# Antibody Fv variants against an AP2 domain protein

The target was an AP2 domain protein from unclassified Bacteroidales, possibly one domain of a longer chain.

Target sequence: MRKIDDLTGKRFGRLTVVGRDFKNKWGDLSWLCRCDCGNEKSVRTGRLNSGNTASCGCLRNEKSEKHVSSQRLYRIWHNIKSRCMNKNFTCFNYYGGRGIKICDEWKDDYKAFHDWAMSNGYSENLNIDRIDNNGNYEPANCRFSTQKKQNRNTRKNVMIEHNGETKCTSEWAEMHGIEPHVFSTRIRRGWSFDRAVSKEIRKYTAK

Starting Fv, numbered sequentially along each chain: VH: QVQLQESGPGLVKPSETLSLTCSISGVTDESFPLSWIRQSPGKGLEWIGYIYPNGDTVYNPSLKSRLTISVDTSKNQFSLKITSVTAADTAVYYCASLPLRSSSGEVYWGQGTPVTVSS VL: EIVLTQSPATLSVSPGGRASLSCRASQSIYSYLSWYQQKPGQAPRLVIYGASNRATDISPRFSGSRSGTDFNLTISRMQSGDFAVYFCQQLYQLQTTFGQGTKLEIK

A model of the two together, with the target as the first chain:
Amino acid sequence: MRKIDDLTGKRFGRLTVVGRDFKNKWGDLSWLCRCDCGNEKSVRTGRLNSGNTASCGCLRNEKSEKHVSSQRLYRIWHNIKSRCMNKNFTCFNYYGGRGIKICDEWKDDYKAFHDWAMSNGYSENLNIDRIDNNGNYEPANCRFSTQKKQNRNTRKNVMIEHNGETKCTSEWAEMHGIEPHVFSTRIRRGWSFDRAVSKEIRKYTAK
Amino acid sequence: QVQLQESGPGLVKPSETLSLTCSISGVTDESFPLSWIRQSPGKGLEWIGYIYPNGDTVYNPSLKSRLTISVDTSKNQFSLKITSVTAADTAVYYCASLPLRSSSGEVYWGQGTPVTVSS
Amino acid sequence: EIVLTQSPATLSVSPGGRASLSCRASQSIYSYLSWYQQKPGQAPRLVIYGASNRATDISPRFSGSRSGTDFNLTISRMQSGDFAVYFCQQLYQLQTTFGQGTKLEIK
């Protein structure tokens, strides 16, 4: 009997080794592990000892979801500031140029905006909406919602009328979870509003 | 000088519909949302709902199934309807402007109209 | 739902004296708190907004302050017209809520 380190009962990250599993045709020993999330996974000795495998995959999924969520809300906040304060932005004349402001507490404090959003029903499938389009970005005038529309499209401008409301292409895109350039290109190609906001699988252009 | 004035029946029978109107008079250079708020001895001040200049409404979840707020822009009037009323709906009813923290230190309130729900 | 707890329920103050009223929020609401004055038979009147800003035509004798979730309204040199019920209101969430009130009465 070859002397190998018995890993049974040992813990590696979220994994607890239940026992030996099998050897592959090259002699590499795998161990059956139970993850804290309840899944089981067969892991080779080297992967456990190196720390390269510390969960069934659940830890990586959680970190990826948290990172994307954090970036999305930050982008919403940043885009509000751009619409209200950056004179070089495409739609400034329809927001900041009309006197539409972001409230002082949010303007320079992302944490204040984040805390408000989390207390006011933010989730990954909802978008910020000014209830009164002539009003500011502030707690009393903002909600998180999905959009339901009847169509009317306009060509060749940054402001689009839909369902009786007129908004910048970037705001429409944000409300529908579509990248602004994708949405703008679809509209320019003559797509209906409903088709232009559709979330079909996009080709990834890795960067 | 904006003034708000509530009107409507002061007595409503149980199970019937409470119906009130808020009239806006005076001149303002600002568009603002309006609220319906009620005040009762048992519950103090309670928010009913908002109506925004674009006609959108936001309702108190506890009342939403019985509640309709609407606007008649040709008459500068806003309405409140609460169906299937009970004694718990007895209160003084106010219309008021929604205070927008970043834009104004002014809030307008009507004088209030008492409504009693009684057989 | 954000609960606002006012104290005391009743406060007796002599004319010319100073009153301090408390409102505590059940969670952080930053500075999104208003104070209202209500006299018998009248609608509420805005006194303070944004925790510390006086409303239009409100005397400098009124001042508001915030420490975390604790909010105070202070009235100096009390005049006859200042004896009323005072309410706090939060508009941090669209579902606005009010405190139960503090009655400020003549001693």
């Amino acid at each position: 009997m070859r002397k190998i380190d018995d890993l049974t009962g040992k813990r590696f990250g979220r994994l607890t080794v239940v026992g030996r599993d099998f050897k592959n045709k090259w002699g590499d020993l795998s161990w059956l592990c139970r993850c804290d999330c309840g899944n089981e996974k067969s892991v080779r000795t080297g992967r456990l000892n190196s720390g390269n495998t510390a969960s069934c995959g659940c830890l990586r999924n959680e970190k990826s979801e948290k990172h994307v969520s954090s970036q999305r809300l930050y982008r919403i906040w940043h885009n509000i500031k751009s619409r209200c304060m950056n004179k070089n932005f495409t739609c400034f004349n329809y927001y900041g140029g009309r006197g539409i402001k972001i409230c002082d507490e949010w303007k320079d404090d992302y944490k204040a905006f984040h805390d408000w959003a989390m207390s006011n029903g933010y989730s990954e499938n909802l978008n910020i909406d000014r209830i009164d389009n002539n009003g500011n970005y502030e707690p009393a005038n903002c909600r998180f919602s999905t959009q339901k529309k009847q169509n009317r499209n306009t060509r060749k401008n940054v402001m689009i009328e839909h369902n009786g409301e007129t908004k910048c292409t970037s705001e429409w895109a944000e409300m529908h979870g579509i990248e602004p350039h994708v949405f703008s290109t679809r509209i320019r190609r003559g797509w209906s509003f409903d088709r232009a906001v559709s979330k079909e699988i996009r080709k990834y252009t890795a960067k | 000088q904006v003034q708000l004035q509530e009107s409507g029946p002061g007595l409503v029978k149980p199970s019937e519909t409470l119906s009130l109107t808020c009239s806006i008079s005076g001149v303002t250079d600002e568009s603002f949302p309006l609220s319906w708020i009620r005040q009762s001895p048992g519950k103090g001040l309670e928010w009913i709902g908002y109506i925004y200049p674009n006609g959108d409404t936001v309702y108190n979840p506890s009342l939403k199934s019985r509640l309709t707020i609407s606007v008649d822009t040709s008459k500068n009037q806003f309405s409140l309807k609460i169906t299937s009323v009970t004694a718990a709906d007895t209160a003084v009813y106010y219309c008021a402007s929604l205070p927008l923290r970043s834009s104004s230190g002014e809030v307008y309130w009507g004088q209030g109209t008492p409504v009693t729900v009684s057989s | 739902e954000i609960v606002l707890t006012q104290s005391p329920a009743t406060l007796s103050v002599s004319p010319g004296g100073r009153a301090s009223l408390s409102c505590r929020a059940s969670q952080s609401i930053y500075s999104y708190l208003s104070w209202y004055q209500q006299k018998p038979g009248q609608a509420p009147r805005l006194v303070i907004y944004g925790a510390s800003n006086r409303a239009t035509d409100i005397s400098p004798r009124f001042s508001g302050s915030r420490s975390g979730t604790d909010f105070n309204l202070t009235i100096s040199r009390m005049q006859s017209g200042d004896f009323a019920v005072y309410f706090c209101q939060q508009l941090y969430q669209l579902q606005t809520t009010f405190g139960q009130g503090t009655k400020l009465e003549i001693k």

All structures and binding effects described here were predicted by computation, and none was measured.

## Round 1

Heavy-chain Y52N with light-chain Y30R/Y32H was disfavored by the calculation relative to the starting design. Heavy-chain Tyr52 had packed against target Ile131 and hydrogen-bonded to the Ala140 backbone, whereas the shorter Asn only grazed Ile131. Light-chain Arg30 formed salt bridges with target Glu105 and Asp109 but gave up the tyrosine's hydrogen bond to Asp115. Light-chain His32 added a hydrogen bond to target Glu105. The pose shifted, and the new polar contacts apparently did not repay the losses.

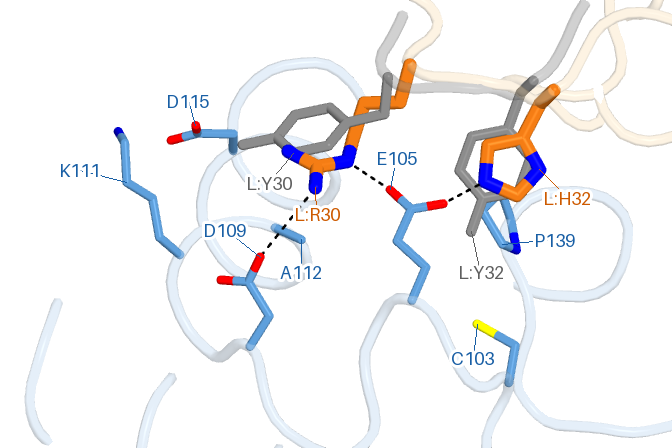
Light-chain Y30R/Y32H near target Glu105, Asp109 and Asp115, with old side chains gray, new ones orange and target residues blue. Each close-up shows one of several predicted models, with close polar atoms joined by dashes; the description keeps to bonds found in a majority of the models.

## Round 2

With heavy-chain S103D and light-chain Y30K/S31I/L91A, predicted affinity fell sharply. The variant could not be placed reliably on the target. Of the replaced residues, only light-chain Tyr30 had made substantial contact, with target Ala112 and Asp115, so its loss was a plausible but untested cause.

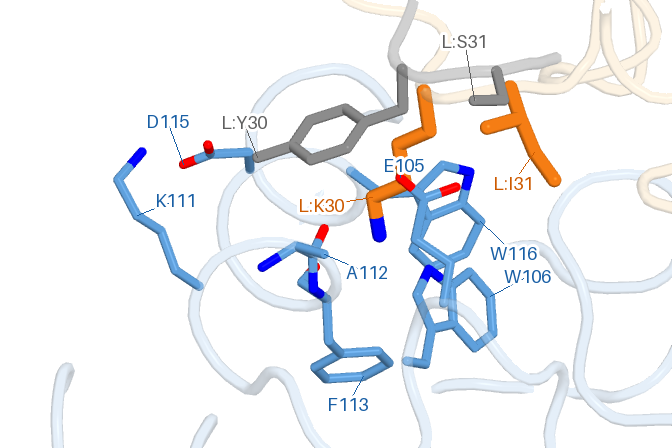
Light-chain Y30K/S31I, overlaid on the earlier pose, near target Glu105, Ala112 and Asp115.

## Round 3

Heavy-chain D29S/S102Y/S103D was superior by the score and became the best design so far. In CDR-H3, Tyr102 kept the serine's packing on target Cys103 and its backbone hydrogen bond to Glu138, while losing the side-chain bonds to Asn136 and Glu138. Heavy-chain positions 29 and 103 made no stable contact before or after. The contacts did not account for the gain.

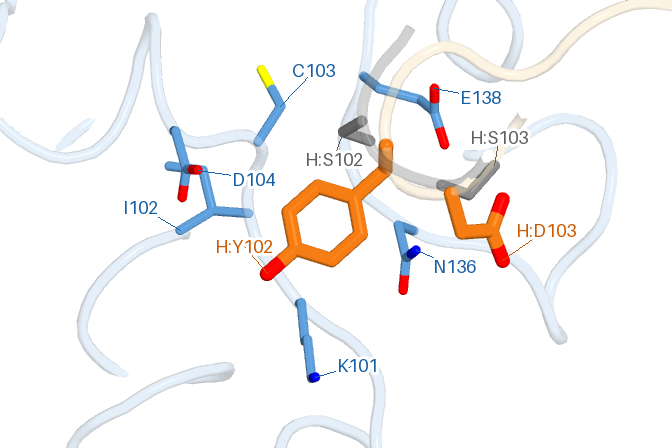
Heavy-chain S102Y/S103D near target Cys103, Asn136 and Glu138.

## Round 4

Light-chain Y30V was strongly disfavored by the calculation. The tyrosine had lain against target Glu105 and the helical residues Ala112 and Asp115, hydrogen-bonding to the last. Valine reached only Glu105, and light-chain Gln93 also lost its bond to the target Ser119 backbone. A short, nonpolar side chain probably could neither cover this helix nor engage its carboxylate.

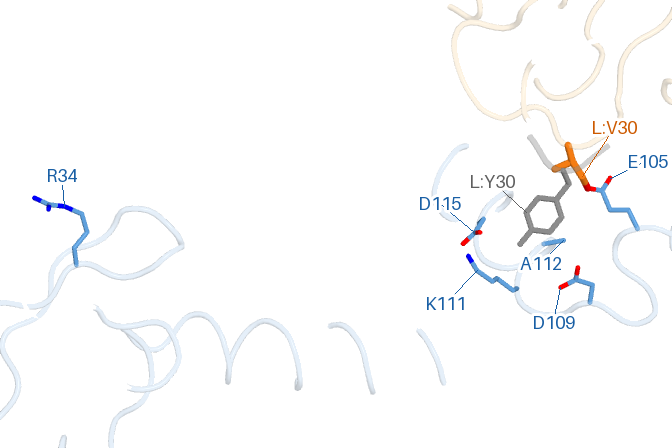
Light-chain Y30V near target Glu105, Ala112 and Asp115.

## Round 5

Heavy-chain S104T left predicted affinity essentially unchanged and was not retained. Neither serine nor threonine at this CDR-H3 position made lasting contact with the target, consistent with the added methyl group mattering little.

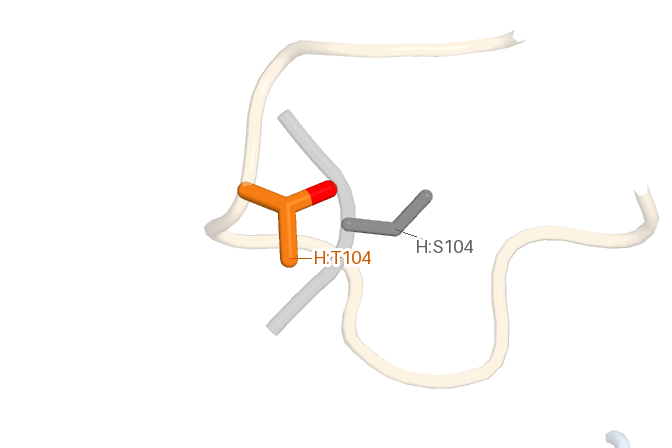
Heavy-chain S104T, with no target residue close enough to be drawn.

## Round 6

Heavy-chain Y52F with light-chain Y32D/L91I/L94S was far inferior by the score. No dependable binding pose emerged. Heavy-chain Phe52 lacked the hydroxyl available for bonding to the target Ala140 backbone. Light-chain Asp32 put a negative charge where a ring had rested on target Glu105 and Pro139, and light-chain Ser94 replaced a leucine packed against target Ile131 and Ala140. Any of these could have contributed.

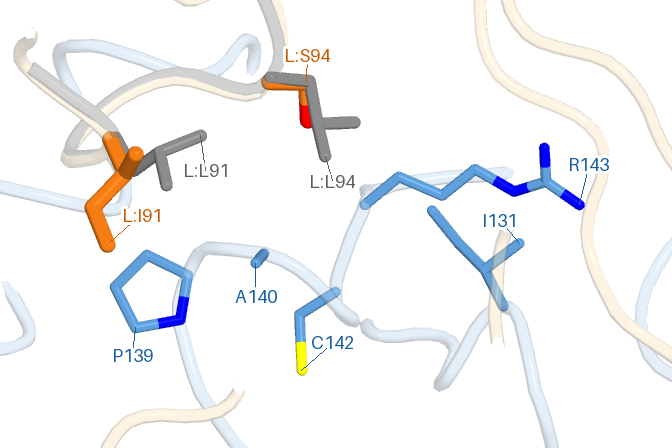
Light-chain L91I/L94S, overlaid on the earlier pose, near target Ile131, Pro139 and Ala140.

## Round 7

Predicted affinity fell with heavy-chain T28S/V58I/Y102S. Ser102 regained a side-chain hydrogen bond to target Glu138 but did not pack on Cys103 as the tyrosine had. Heavy-chain positions 28 and 58 had offered little or no contact. Despite some new contacts elsewhere, heavy-chain Tyr52 and Asn54 lost their bonds to the backbone of target Ala140 and Ile131, suggesting a looser hold by CDR-H2.

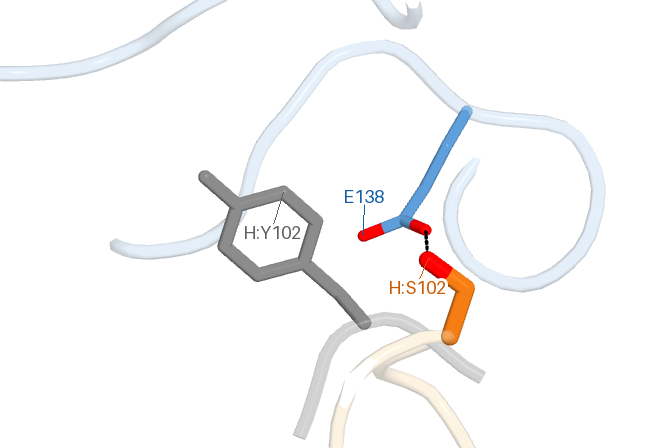
Heavy-chain Y102S near target Glu138, with the earlier binder overlaid on the new pose.

## Round 8

The calculation heavily disfavored heavy-chain L98F. Leucine had just brushed target Ala140, and phenylalanine made no persistent contact. Heavy-chain Tyr52, Pro53 and Asn54 lost interactions with target Ala140, Asp132 and Ile131, respectively. The rigid ring at the base of CDR-H3 may have disturbed the seating of CDR-H2.

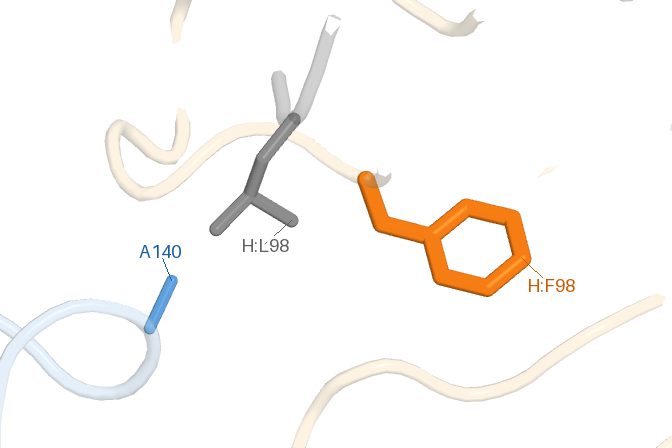
Heavy-chain L98F near target Ala140.

## Round 9

Heavy-chain N54I/Y102S with light-chain Y92M/L94M lowered predicted affinity greatly. The modelled complex was too uncertain to interpret. The replacements removed heavy-chain Asn54, which had bonded to the target Ile131 backbone, and light-chain Tyr92, which had packed on and bonded to target Trp116. They also altered the residues facing target Cys103 and Ala140, so no single cause could be assigned.

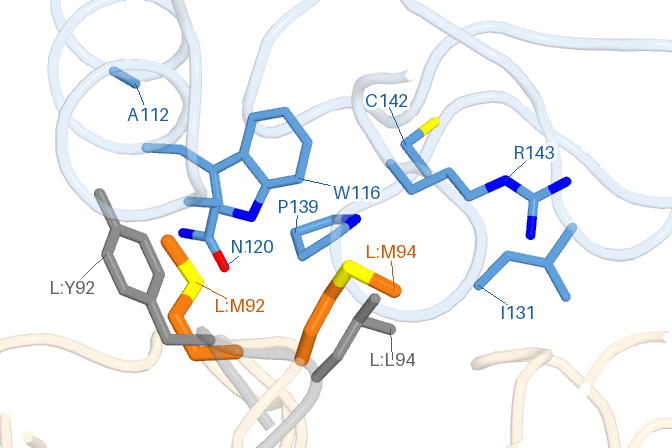
Light-chain Y92M/L94M near target Trp116, Asn120 and Ile131.

## Round 10

Heavy-chain Y52S with light-chain Q27E/L94I proved much inferior by the score. Its placement on the target was unresolved. Heavy-chain Tyr52 and light-chain Leu94 had both contacted target Ile131 and Ala140, so shrinking one and reshaping the other may have undermined that hydrophobic patch. Light-chain Glu27 also introduced a charge where glutamine had bonded to target Ser119.

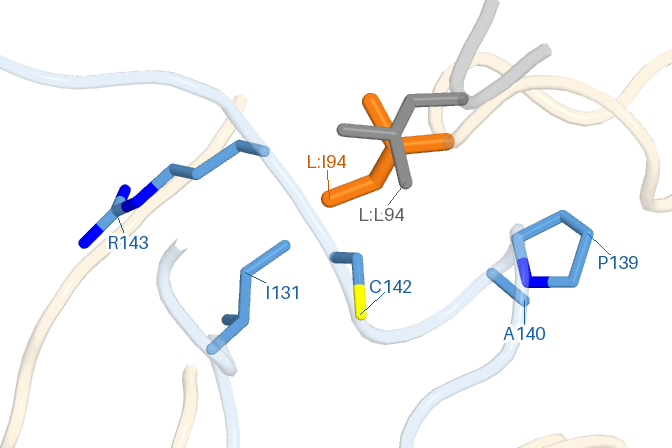
Light-chain L94I near target Ile131, Pro139 and Ala140.

## Round 11

Heavy-chain Y102S alone caused a large fall in predicted affinity. Serine again exchanged packing on target Cys103 for a side-chain hydrogen bond to Glu138. This isolated reversal supported a role for tyrosine in the round 3 gain, perhaps because its ring covered more of the target loop.

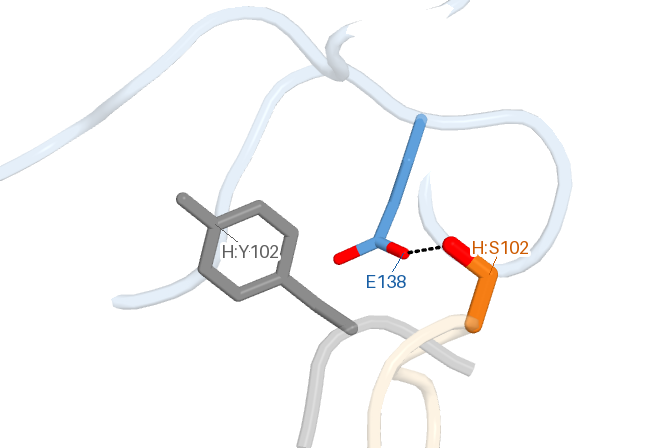
Heavy-chain Y102S near target Glu138, with the earlier binder overlaid on the new pose.

## Round 12

Heavy-chain D56Y was neither favored nor disfavored by the calculation, and it was not kept. The aspartate's salt bridge to Arg143, on a target strand, gave way to ring packing against Arg143 and Ile131. Light-chain Leu91 also settled against target Ala140. The new packing appeared to offset the lost charge pair.

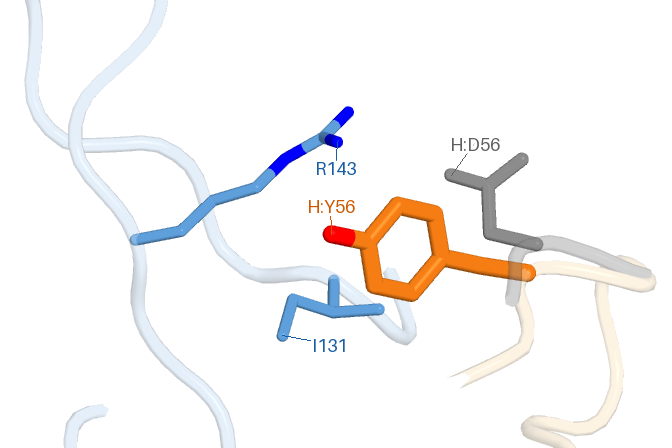
Heavy-chain D56Y near target Ile131 and Arg143.

## Round 13

Predicted affinity rose with heavy-chain D56N/L98R and light-chain Y32F/N53K, and all four were carried forward. Heavy-chain Asn56 traded the salt bridge with target Arg143 for a hydrogen bond to the Ile131 backbone. Heavy-chain Arg98, more flexible than the phenylalanine of round 8, packed on target Ala140. Light-chain Phe32 preserved the ring contacts with target Glu105 and Pro139, and light-chain Lys53 came just within reach of target Asp104. Added positive charge may have suited this acidic surface, although no replacement was tested alone.

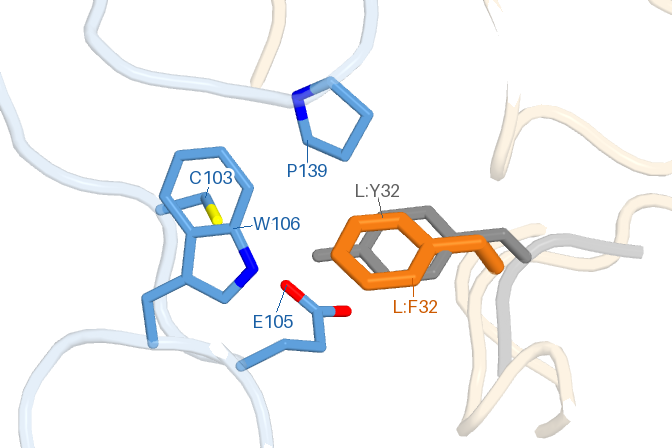
Light-chain Y32F near target Cys103, Glu105 and Pro139.

## Round 14

Heavy-chain Y102W with light-chain Y30H/L94M was markedly disfavored by the calculation. Heavy-chain Trp102 packed on target Cys103 and Glu138, whereas Tyr102 had by then only skimmed Asn136 and Glu138. Light-chain His30 kept the hydrogen bond to target Asp115 but no longer packed against it, and light-chain Met94 retained the leucine's partners. These modest differences did not explain so large a decline.

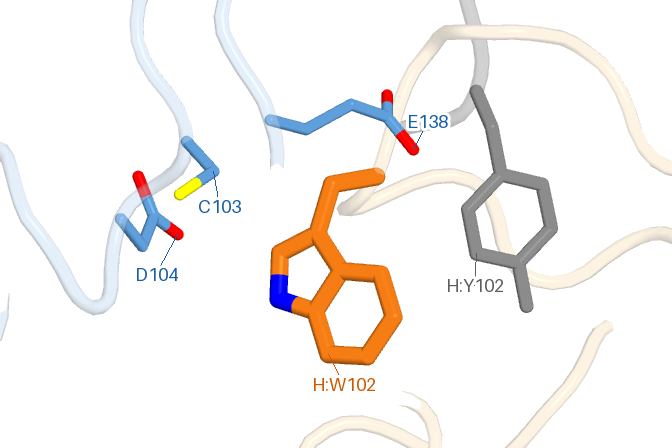
Heavy-chain Y102W near target Cys103, Asp104 and Glu138, with the earlier binder overlaid on the new pose.

## Round 15

The calculation favored heavy-chain P33L, which gave the best design so far. Neither residue at this CDR-H1 position held a contact with the target. However, heavy-chain Tyr52 gained packing on target Asn141, and heavy-chain Asn56 on target Ile131. The benefit was probably indirect, perhaps through better support of the adjacent CDR-H2.

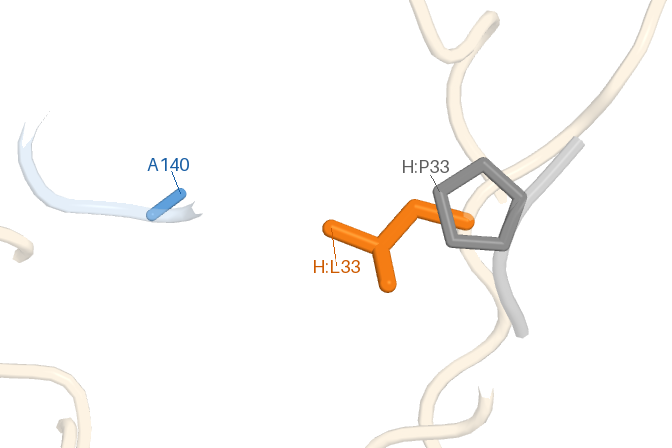
Heavy-chain P33L near target Ala140.

## Round 16

Light-chain F32W/K53E/Y92T was inferior by the score, by a wide margin. No trustworthy pose was obtained. Light-chain Lys53 had been forming a salt bridge with target Asp104, which glutamate would be expected to repel. In the same chain, Thr92 removed the ring lying on target Trp116, and Trp32 may have been too bulky beside target Cys103, Glu105 and Pro139.

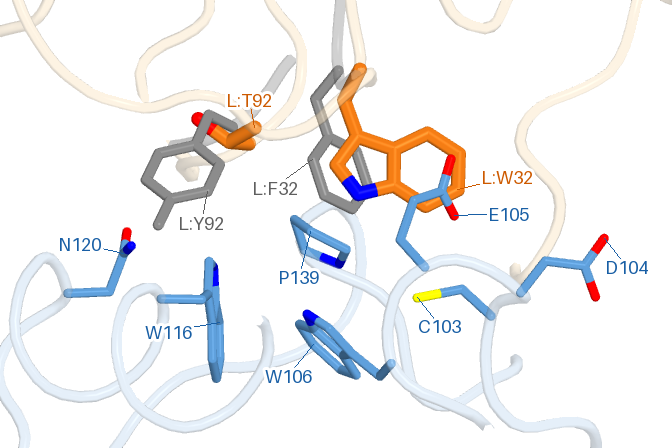
Light-chain F32W/Y92T, overlaid on the earlier pose, near target Glu105, Trp116 and Pro139.

## Round 17

Predicted affinity dropped steeply with heavy-chain Y52W/R101I and light-chain Y30F/Y92W. Heavy-chain Trp52 bonded to target Asn141 instead of the Ala140 backbone. Heavy-chain Ile101 removed a positive charge near target Arg98 but forfeited hydrogen bonds to the backbone of that residue and Asn134. Light-chain Phe30 lost the bond to target Asp115, and light-chain Trp92 lost one to the Trp116 backbone. Both rings packed broadly and new contacts appeared elsewhere, but these seemingly did not compensate.

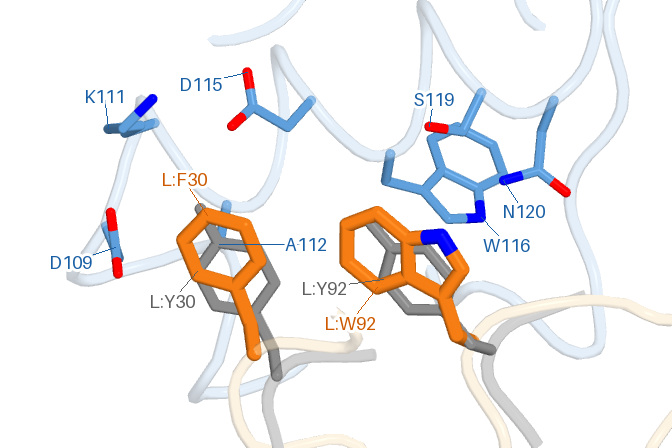
Light-chain Y30F/Y92W near target Ala112, Asp115, Trp116 and Ser119.

## Final design and preferences of the target

The best design overall came from round 15 and carried heavy-chain D29S/P33L/D56N/L98R/S102Y/S103D and light-chain Y32F/N53K. It was far superior to the start by the score, with a confidently predicted interface.

Final sequence: VH: QVQLQESGPGLVKPSETLSLTCSISGVTSESFLLSWIRQSPGKGLEWIGYIYPNGNTVYNPSLKSRLTISVDTSKNQFSLKITSVTAADTAVYYCASRPLRYDSGEVYWGQGTPVTVSS VL: EIVLTQSPATLSVSPGGRASLSCRASQSIYSFLSWYQQKPGQAPRLVIYGASKRATDISPRFSGSRSGTDFNLTISRMQSGDFAVYFCQQLYQLQTTFGQGTKLEIK

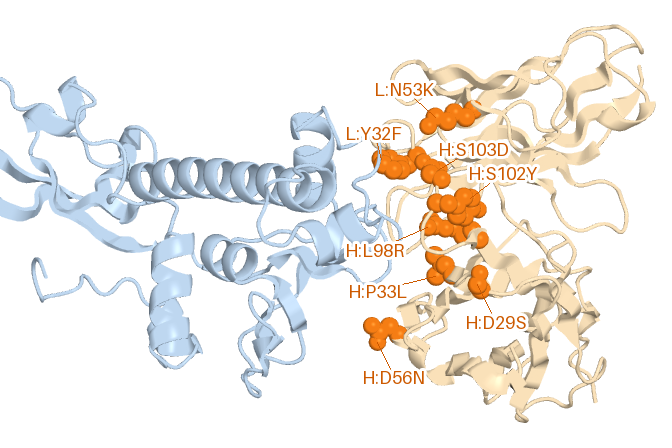
The final complex, with the target pale blue, the binder pale orange and side chains differing from the start as orange spheres.

Along the target helix, the predictions favored tyrosines that both packed and hydrogen-bonded: light-chain Tyr30 at Ala112 and Asp115, and light-chain Tyr92 at Trp116. Around target Ile131 and Ala140, they favored packing by heavy-chain Tyr52 and light-chain Leu94, with heavy-chain Asn54 and Asn56 bonding to the target backbone. Heavy-chain Arg101 made further bonds to the backbone of target Arg98 and Asn134.

The target's acidic loops were matched by positive side chains, with heavy-chain Arg98 finally paired to Glu138 and light-chain Lys53 to Asp104, while light-chain Phe32 covered Glu105 and Pro139. A salt bridge to target Arg143 was dispensable. Heavy-chain Leu33 and Tyr102 were each favored in single comparisons, although neither was a firm contact in the final model.

The clearest replacements to avoid were light-chain Y30V and heavy-chain L98F and Y102S, each strongly disfavored alone. Every variant that altered heavy-chain Tyr52 or light-chain Tyr92 or Leu94 was also disfavored, but always in combination, so the case for keeping those residues was less direct.